Tuning an antibody against a DUF1311 domain-containing protein

The target is a DUF1311 domain-containing protein from Rhodobacterales.

Target sequence: MTQSAMNACAHEAWVKADEDLNDTYAWAMDRANSMSEETAEALRTAQRAWIPYRDAACEAEGILFEGGSIQPLIVYTCLEHLTRQRTEEMRAVYEMN

Starting antibody Fv, numbered sequentially along each chain: VH: QVQLQQSGAELVKPGASVKISCKASGVNFADLYINWVKQRPGKGLEWIGQIDPDTGETNYNGKFKGKATLTADKSSSTAYMQLSSLSSEDSAVYFCARNSAMSVTGRFAYWGQGTSVTVSS VL: DIQMTQTTSSLSASLGDRVTISCRASQDIYRALNWYQQKPDGTVKLLIYYTSFLHSGVPSRFSGSGSGTDYSLTISNLEQEDIATYFCQQFRSTPWTFGGGTKLEIK

Predicted complex (target, then binder):
């Protein structure tokens, strides 16, 4: 498997993780809205703050490999990991009920 | 149940301005980007730009900078597009469409019904 | 800007047919490709996003495939309600751009 093929596979894995997170966010937001407007706003604020954190953290990790053909693989793997972790965190918080 | 309801058809004179509205219901407006798309007969579809209603931030297609101005009002869940200095080339159907502000895979999941703008010569 | 080309502007087929509509990008779009259906009344709906993901509520007879610059939409078992114009659209980089459309008619 070439580096280009590994990079493409990692990108697709992140896309799939992102779809799972978005499904989880929609579910969590429905529950949050049923509780209060304040709960829904707090979730939105948290998620909007998390997105630039995800991007910056994975960019910082990728810079360790700047100029190498492996750099996109490092970035996409980081993005997938943080995205799957966020999904689990969000499920745990909003499953209470 | 997600709906984007656009304002009605407009008949306007060259040189004038027009403001089209797009009201979102059945969805959290602040979780969306609102996009605008132009369709002229025989010219296909052209993306005009988008607005993030939570922040007011906009991103325009360079072809429409200076022509289109996008705004949004969170309290009414309504996005607006103003077209200025109208000419016959601006006669078209204009759609609003939305995508998630949270998703890395962009797609226009829901579209308004379209607003016809006719510029009389 | 990324240009999207649908070389077939119109297509005729019979009910029950399997139809394939092609779309080409001027550069690699890394599968960031969506398909939309516009009915004769002007209504536009999302069918497929990110090359092959079926949007909620879209019949399973619709499918998408491709990579790099070459993409396709396939309709199996064509039905009367599938009379429409089909547009591809790239979501790789702004400005977002659309193909010219392929009008599908039933013989």
């Amino acid at each position: 498997m070439t580096q280009s093929a590994m990079n493409a596979c990692a990108h697709e894995a992140w896309v799939k993780a992102d779809e799972d997170l978005n499904d989880t966010y929609a579910w969590a937001m429905d529950r949050a809205n049923s509780m209060s407007e304040e709960t829904a706003e707090a979730l939105r604020t948290a998620q909007r703050a998390w997105i630039p954190y995800r991007d910056a953290a994975c960019e910082a990790e990728g810079i360790l490999f700047e100029g190498g053909s492996i750099q996109p693989l490092i970035v996409y793997t980081c993005l997938e990991h943080l995205t799957r972790q966020r999904t689990e965190e969000m499920r745990a918080v909003y499953e209470m009920n | 149940q997600v709906q984007l309801q656009q304002s009605g058809a407009e008949l306007v004179k060259p040189g004038a301005s027009v403001k089209i509205s797009c009201k979102a219901s059945g969805v959290n407006f602040a979780d969306l980007y609102i996009n605008w798309v132009k369709q002229r007969p025989g010219k296909g579809l052209e993306w005009i730009g988008q607005i993030d209603p939570d922040t007011g931030e906009t991103n325009y297609n360079g072809k429409f900078k200076g022509k289109a101005t996008l705004t949004a009002d969170k309290s009414s869940s309504t996005a607006y597009m103003q077209l200025s200095s109208l000419s016959s080339e601006d006669s078209a159907v204009y759609f609003c469409a939305r995508n998630s502000a949270m998703s890395v895979t962009g797609r226009f999941a829901y579209w308004g019904q379209g607003t016809s703008v006719t510029v009389s010569s | 800007d990324i240009q999207m080309t649908q070389t077939t502007s119109s297509l005729s087929a019979s009910l029950g047919d399997r139809v394939t509509i092609s779309c080409r990008a001027s550069q690699d779009i890394y599968r960031a490709l969506n398909w939309y259906q516009q009915k004769p009344d002007g209504t536009v709906k999302l069918l497929i996003y990110y090359t092959s993901f079926l949007h909620s509520g879209v019949p399973s007879r619709f499918s998408g495939s491709g990579s790099g610059t070459d993409y396709s939409l396939t309709i199996s078992n064509l039905e009367q309600e599938d009379i429409a114009t089909y547009f591809c659209q790239q979501f790789r980089s702004t400005p977002w751009t659309f193909g010219g459309g392929t009008k599908l008619e039933i013989k």

Nothing here is measured in a lab: the structures are predictions, and so is the effect of every mutation.

Design 1. Light-chain p.Tyr49Gln replaces a framework tyrosine that lies against the target's Glu19 and hydrogen bonds to it. The variant is predicted to bind far less tightly than the starting antibody, which remains the incumbent, or best design so far. No reliable bound structure emerges. Glutamine can also form hydrogen bonds, so the ring's shape and reach may be what it lacks.

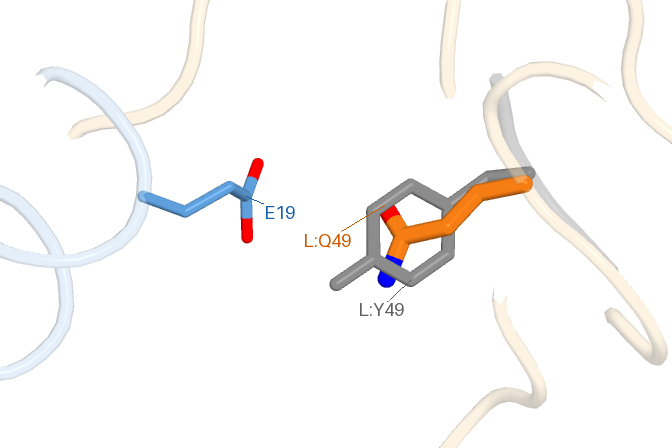
Light-chain p.Tyr49Gln overlaid on the earlier pose beside target Glu19, with the old side chain gray, the new one orange and target residues blue. The close-ups each come from a single predicted structure, whose polar contacts are dashed; the discussion ignores those that don't recur across predictions.

Design 2. Heavy-chain p.Asp31Glu lengthens a CDR-H1 aspartate that forms a salt bridge with target Arg44 and both touches and hydrogen bonds to target Tyr25. When it is introduced into the incumbent, predicted binding is greatly weakened. The antibody cannot be placed with confidence. Since the charge is unchanged, the extra methylene probably upsets a close geometric fit.

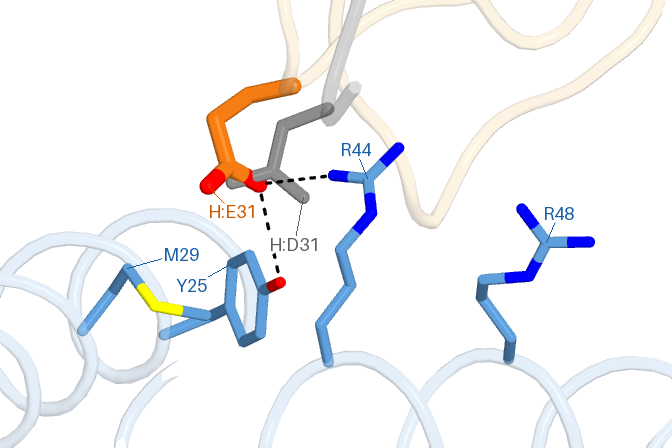
Heavy-chain p.Asp31Glu with target Tyr25, Met29, Arg44 and Arg48.

Design 3. Heavy-chain p.Asp31Ser/p.Asp54Gly/p.Ala101Gly comes with light-chain p.Tyr50Leu. On the heavy chain, Asp31 holds target Tyr25 and Arg44, Asp54 pairs with target Arg48, and Ala101 grazes target Arg48 and Ile51. Light-chain Tyr50 rests on target Val15. The computed binding call is a large loss, with no dependable pose. Removing two salt bridges is a plausible cause, though the four effects cannot be separated.

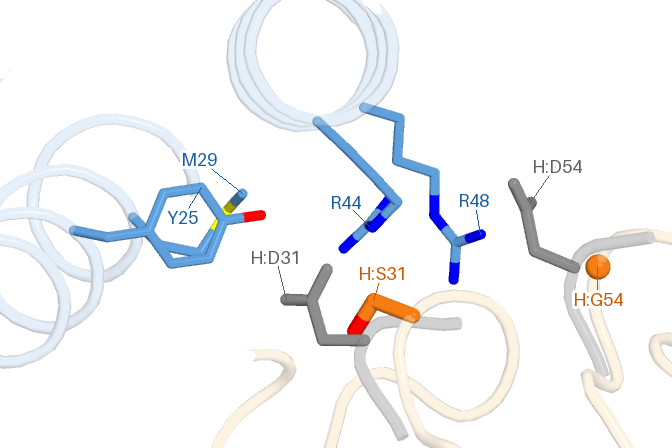
Heavy-chain p.Asp31Ser/p.Asp54Gly overlaid on the earlier pose, near target Tyr25, Arg44 and Arg48.

Design 4. Light-chain p.Tyr50Val changes only the CDR-L2 tyrosine resting on target Val15. In the prediction, this variant performs far worse than the incumbent. Valine still touches Val15, so simply keeping that contact seems insufficient. A broad ring likely covers the helix surface better than a short, branched side chain.

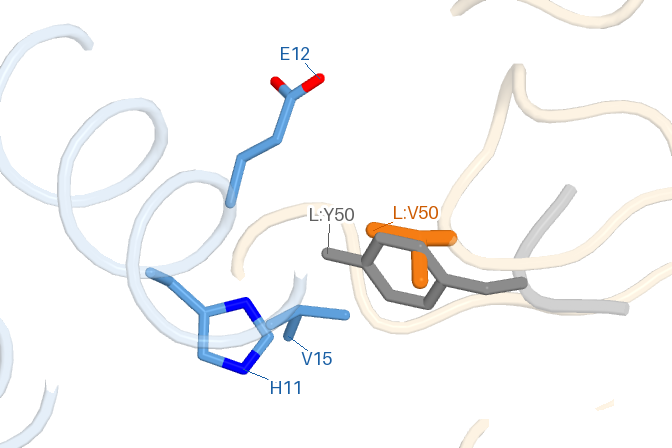
Light-chain p.Tyr50Val with target His11, Glu12 and Val15.

Design 5. Heavy-chain p.Met102Leu/p.Val104Ala/p.Thr105Ser/p.Arg107Lys alters four CDR-H3 residues. Met102 lies against target Tyr25, Arg48 and Ile51, Val104 against target Trp14 and Asp18, and Thr105 against target Val15, while Arg107 pairs with target Glu19. The variant is expected to bind far less tightly than the incumbent. Its placement is uncertain, but four conservative swaps may add up to a substantial loss of fit.

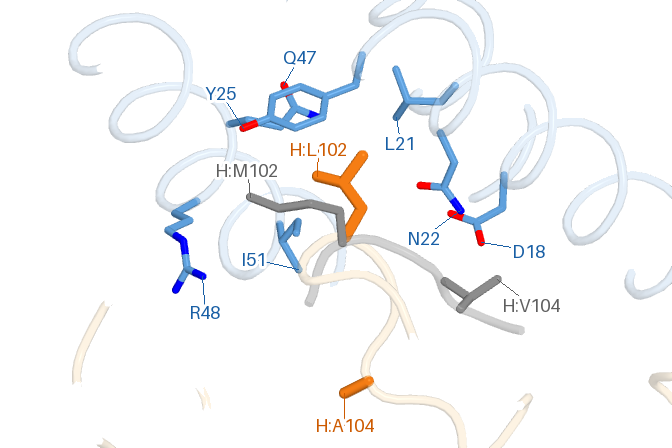
Heavy-chain p.Met102Leu/p.Val104Ala with target residues including Asp18, Tyr25, Arg48 and Ile51.

Design 6. Light-chain p.Tyr49Lys puts a positive charge where tyrosine touches and hydrogen bonds to target Glu19. With this mutation in the incumbent, modelled binding is weakened. Lysine does form a salt bridge with Glu19, which may explain why it costs less than glutamine. Still, a flexible charged chain appears to be an incomplete substitute for the ring and its hydroxyl.

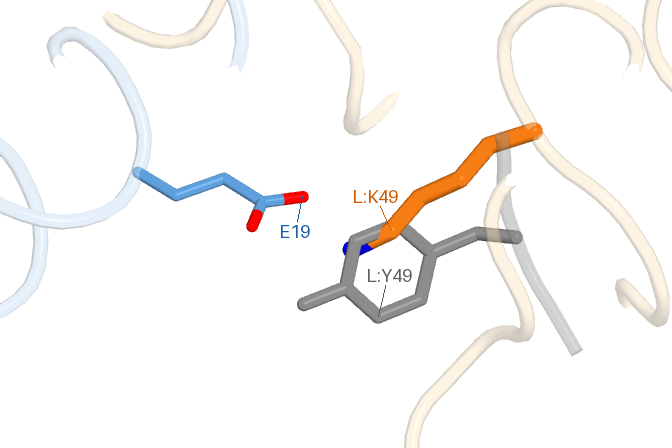
Light-chain p.Tyr49Lys beside target Glu19.

Design 7. Heavy-chain p.Ser103Phe enlarges a CDR-H3 serine that only brushes target Asp18, Glu19 and Asn22. The predicted call on binding is a large loss, and no trustworthy complex results. A bulky, nonpolar ring probably suits neither the space available nor these polar neighbours.

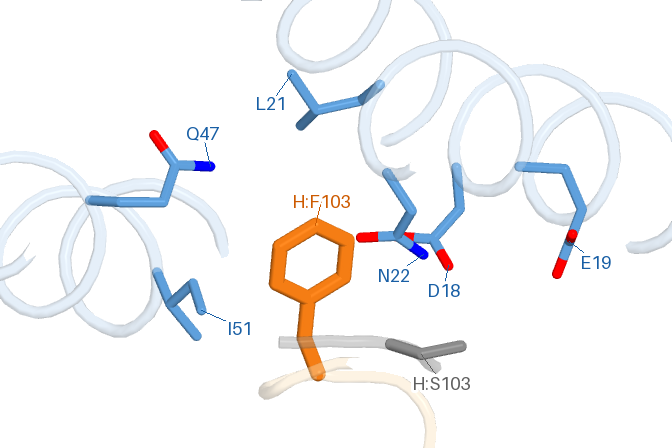
Heavy-chain p.Ser103Phe overlaid on the earlier pose, near target Asp18, Glu19 and Asn22.

Design 8. Light-chain p.Arg31Tyr replaces a CDR-L1 arginine that has no consistent contact with the target. This variant is predicted to perform better than the incumbent and takes its place. The tyrosine settles against target Ala8 and His11, and light-chain Phe53 picks up target Glu12. The ring likely helps by extending the interface along the helix from a previously idle position.

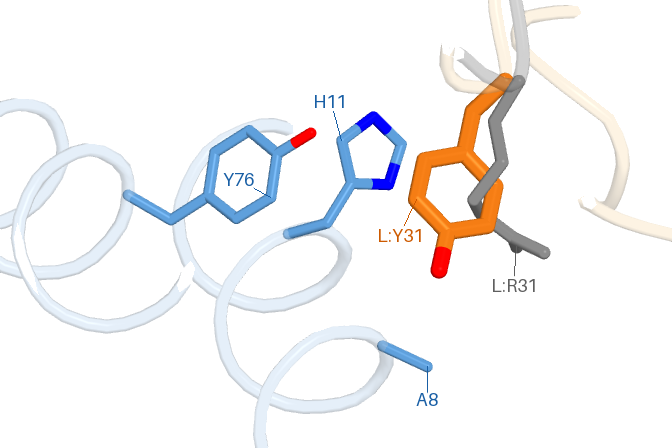
Light-chain p.Arg31Tyr with target Ala8, His11 and Tyr76, the earlier antibody overlaid on the new pose.

Design 9. Heavy-chain p.Asn28Gly joins light-chain p.Tyr31His/p.Tyr49Val/p.Tyr50Arg. Heavy-chain Asn28 skims target Met29, Asn33 and Arg44, while the three tyrosines together cover target Ala8, His11, Trp14, Val15 and Glu19. By prediction, the variant should bind much less tightly than the new incumbent. There is no reliable pose to inspect, but losing light-chain Tyr49 and Tyr50 is a likely factor, since replacing either alone is already costly.

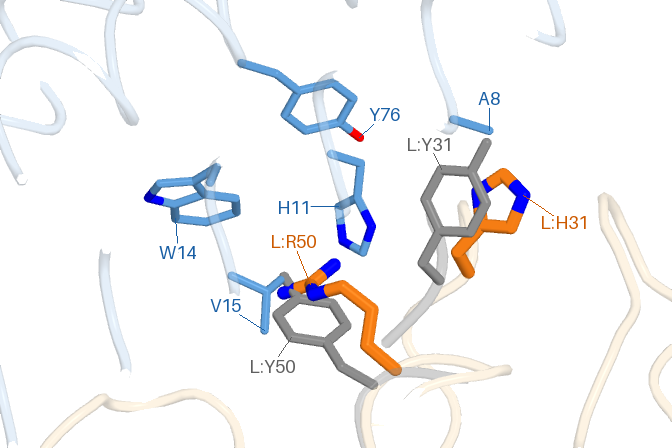
Light-chain p.Tyr31His/p.Tyr50Arg overlaid on the earlier pose, near target Ala8, His11, Trp14 and Val15.

Design 10. Heavy-chain p.Asn28Ser/p.Asp52Leu/p.Arg107Lys accompanies light-chain p.Tyr31Gln. Heavy-chain Asn28 makes only glancing contacts, whereas Asp52 and Arg107 form salt bridges with target Arg48 and Glu19, respectively. Light-chain Tyr31 covers target Ala8 and His11. When these mutations enter the incumbent, predicted binding weakens. The serine hydrogen bonds to target Arg44, the glutamine to target His11, and the lysine keeps the Glu19 bridge. The leucine, however, hardly reaches Arg48, and that lost charge pair may contribute.

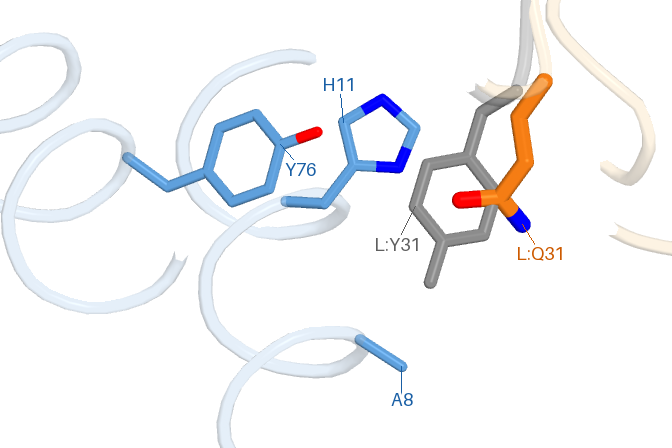
Light-chain p.Tyr31Gln with target Ala8, His11 and Tyr76.

Design 11. Light-chain p.Phe53Asn swaps out a CDR-L2 ring lying across target Glu12, Val15 and Lys16. The modelled binding call is a large loss. Asparagine retains only a faint contact with Val15. Glutamate and lysine have nonpolar stems beneath their charged tips, and phenylalanine probably covers these in a way a small amide cannot.

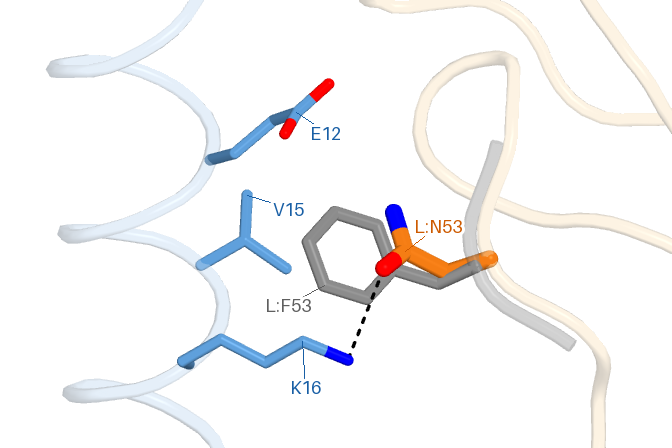
Light-chain p.Phe53Asn with target Glu12, Val15 and Lys16.

Design 12. Heavy-chain p.Ser103Ala removes the hydroxyl from a serine that, in the current incumbent, hydrogen bonds to target Asp18. The variant's predicted performance is far worse. Alanine merely grazes target Asp18 and Asn22, and neighbouring heavy-chain Met102 loses target Ile51. Taken with the phenylalanine result, this suggests the position needs to be both small and polar.

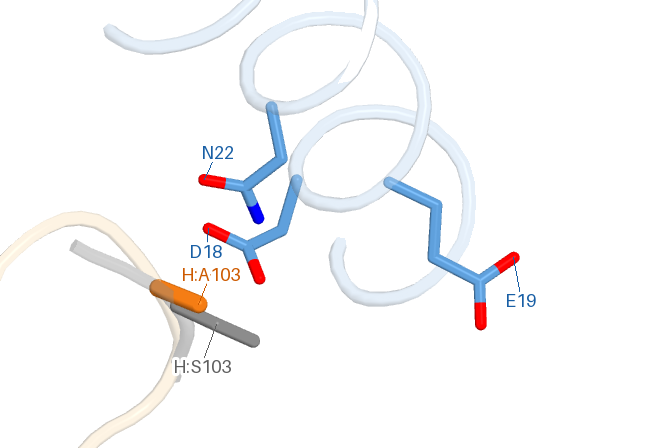
Heavy-chain p.Ser103Ala with target Asp18, Glu19 and Asn22.

Design 13. Heavy-chain p.Asp54Tyr/p.Met102Phe/p.Val104Ala is combined with light-chain p.Phe53Asn. On the heavy chain, Asp54 pairs with target Arg48, Met102 meets target Tyr25, Gln47, Arg48 and Ile51, and Val104 meets target Trp14 and Asp18. Light-chain Phe53 spans target Glu12, Val15 and Lys16. The variant is expected to bind less tightly than the incumbent. The new tyrosine hydrogen bonds to target Glu41 and Thr45, but the new phenylalanine misses Ile51 and the asparagine keeps only Val15. The loss is milder than with p.Phe53Asn alone, so the heavy-chain mutations together may partly compensate.

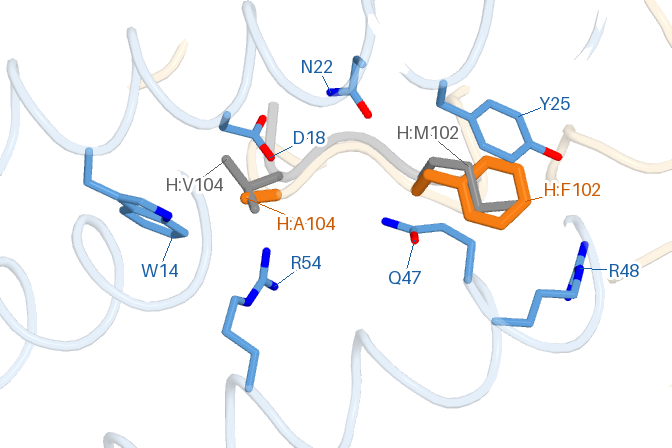
Heavy-chain p.Met102Phe/p.Val104Ala with target residues including Trp14, Asp18, Tyr25, Gln47 and Arg48.

Design 14. Heavy-chain p.Pro53Gly/p.Asp54Tyr/p.Ala101Val/p.Val104Ala spans CDR-H2 and CDR-H3. Pro53 has no stable target contact, Asp54 pairs with target Arg48, Ala101 grazes target Arg48 and Ile51, and Val104 touches target Trp14 and Asp18. When the set is introduced, predicted binding improves, making this the incumbent. Tyr54 gives up the salt bridge but lies against target Glu41, Arg44 and Arg48, hydrogen bonding to Glu41. Val101 presses on Arg48, Ala104 keeps Trp14 and a backbone hydrogen bond to Asp18, and Gly53 stays out of steady contact. Broader packing around Arg48 may explain the gain, though no single mutation can be credited.

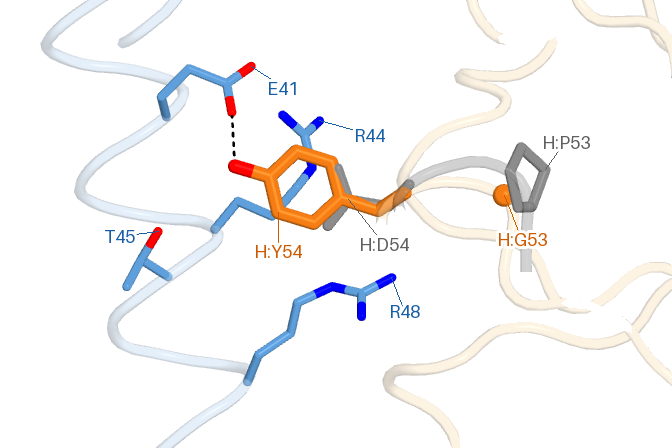
Heavy-chain p.Pro53Gly/p.Asp54Tyr with target Glu41, Arg44, Thr45 and Arg48.

Design 15. Heavy-chain p.Met102Tyr/p.Ala104Trp comes with light-chain p.Tyr49His/p.Ser52Leu. The methionine sits among target Tyr25, Gln47, Arg48 and Ile51, and the alanine by target Trp14 and Asp18. Light-chain Tyr49 holds target Glu19, and Ser52 brushes target Glu12. The computed call is a large loss of binding. The antibody shifts, bringing light-chain His49 to target His11 and Tyr76 and breaking the bridge from heavy-chain Arg107 to Glu19. The two new CDR-H3 rings make little contact and may be too large for the original arrangement.

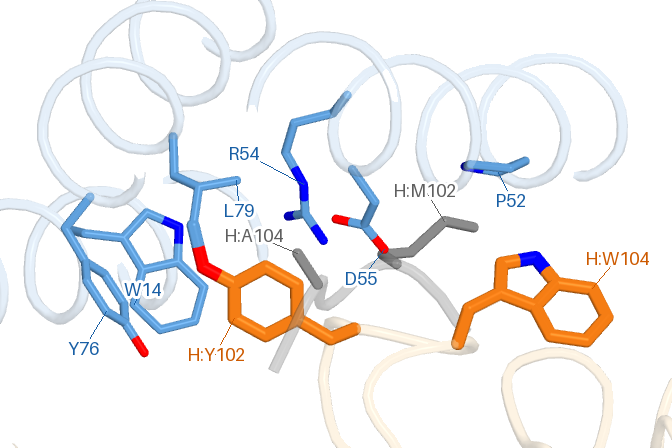
Heavy-chain p.Met102Tyr/p.Ala104Trp near target Trp14, Arg54 and Asp55, the earlier antibody overlaid on the new pose.

Design 16. Heavy-chain p.Asp31Ile makes the partner of target Tyr25 and Arg44 hydrophobic. As modelled, the variant performs far worse than the incumbent. Isoleucine nestles against target Tyr25, Ala26 and Met29, but the aspartate's hydrogen bond and salt bridge are gone, and heavy-chain Ala30 and Tyr54 lose contacts with target Arg48. The added nonpolar contact apparently cannot replace those polar interactions.

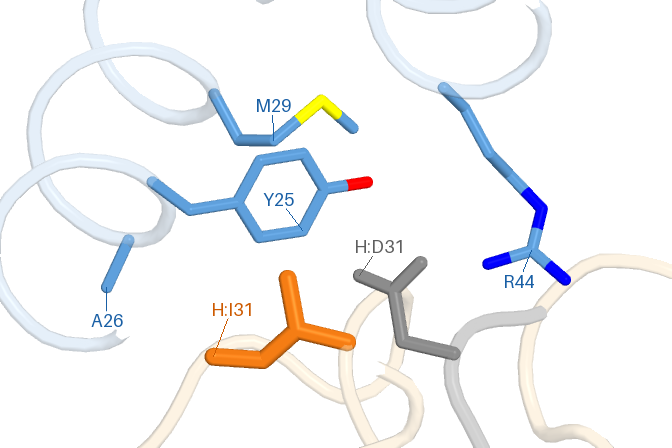
Heavy-chain p.Asp31Ile with target Tyr25, Ala26, Met29 and Arg44.

Design 17. Heavy-chain p.Val101Ala/p.Ala104Glu joins light-chain p.Tyr31Leu/p.Phe53Tyr. Heavy-chain Val101 touches target Arg48, and Ala104 meets target Trp14 and Asp18. Light-chain Tyr31 now rests on target His11 and Tyr76, and Phe53 on target Glu12, Val15 and Lys16. The variant is predicted to bind far less tightly than the incumbent. The glutamate gains a salt bridge to target Arg54 and the new tyrosine a hydrogen bond to Glu12, but the alanine scarcely reaches Arg48 and the leucine contacts only target Ala8. Lost packing may outweigh the new polar bonds.

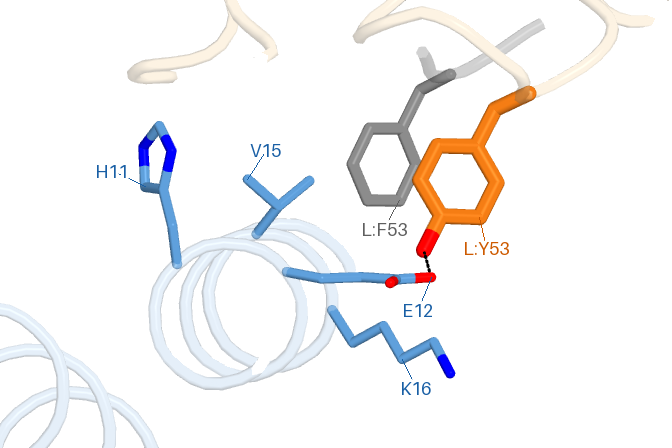
Light-chain p.Phe53Tyr with target His11, Glu12, Val15 and Lys16.

The best overall is design 14, which carries heavy-chain p.Pro53Gly/p.Asp54Tyr/p.Ala101Val/p.Val104Ala plus light-chain p.Arg31Tyr from design 8. It is predicted to bind far better than the starting antibody, with a confidently modelled interface.

Final sequence: VH: QVQLQQSGAELVKPGASVKISCKASGVNFADLYINWVKQRPGKGLEWIGQIDGYTGETNYNGKFKGKATLTADKSSSTAYMQLSSLSSEDSAVYFCARNSVMSATGRFAYWGQGTSVTVSS VL: DIQMTQTTSSLSASLGDRVTISCRASQDIYYALNWYQQKPDGTVKLLIYYTSFLHSGVPSRFSGSGSGTDYSLTISNLEQEDIATYFCQQFRSTPWTFGGGTKLEIK

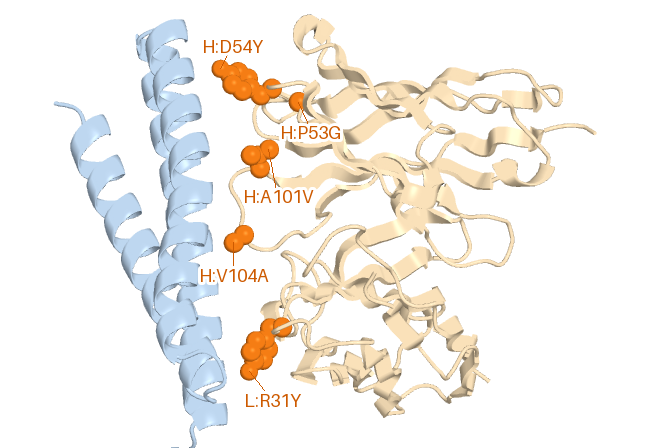
The final complex, with the target pale blue, the antibody pale orange and side chains that differ from the start as orange spheres.

On the light chain, the predictions favor aromatic rings along the target's helix: Tyr31 against target His11 and Tyr76, Tyr49 at target Glu19, Tyr50 over target His11, Trp14 and Val15, and Phe53 across target Glu12, Val15 and Lys16.

On the heavy chain, they favor aspartate at position 31, facing target Tyr25 and Arg44, and a small polar serine at 103. The best design also surrounds target Arg48 with acidic Asp52, aromatic Tyr54 and nonpolar Val101 and Met102, keeps position 104 small, and pairs Arg107 with target Glu19. Those choices are less certain, because they are tested only in combinations.

The predictions argue against trading the light-chain rings for nonaromatic side chains, lengthening or neutralizing heavy-chain Asp31, and crowding heavy-chain positions 102 to 104 with large rings. They also suggest that a new salt bridge or hydrogen bond is a poor bargain here when it costs established packing.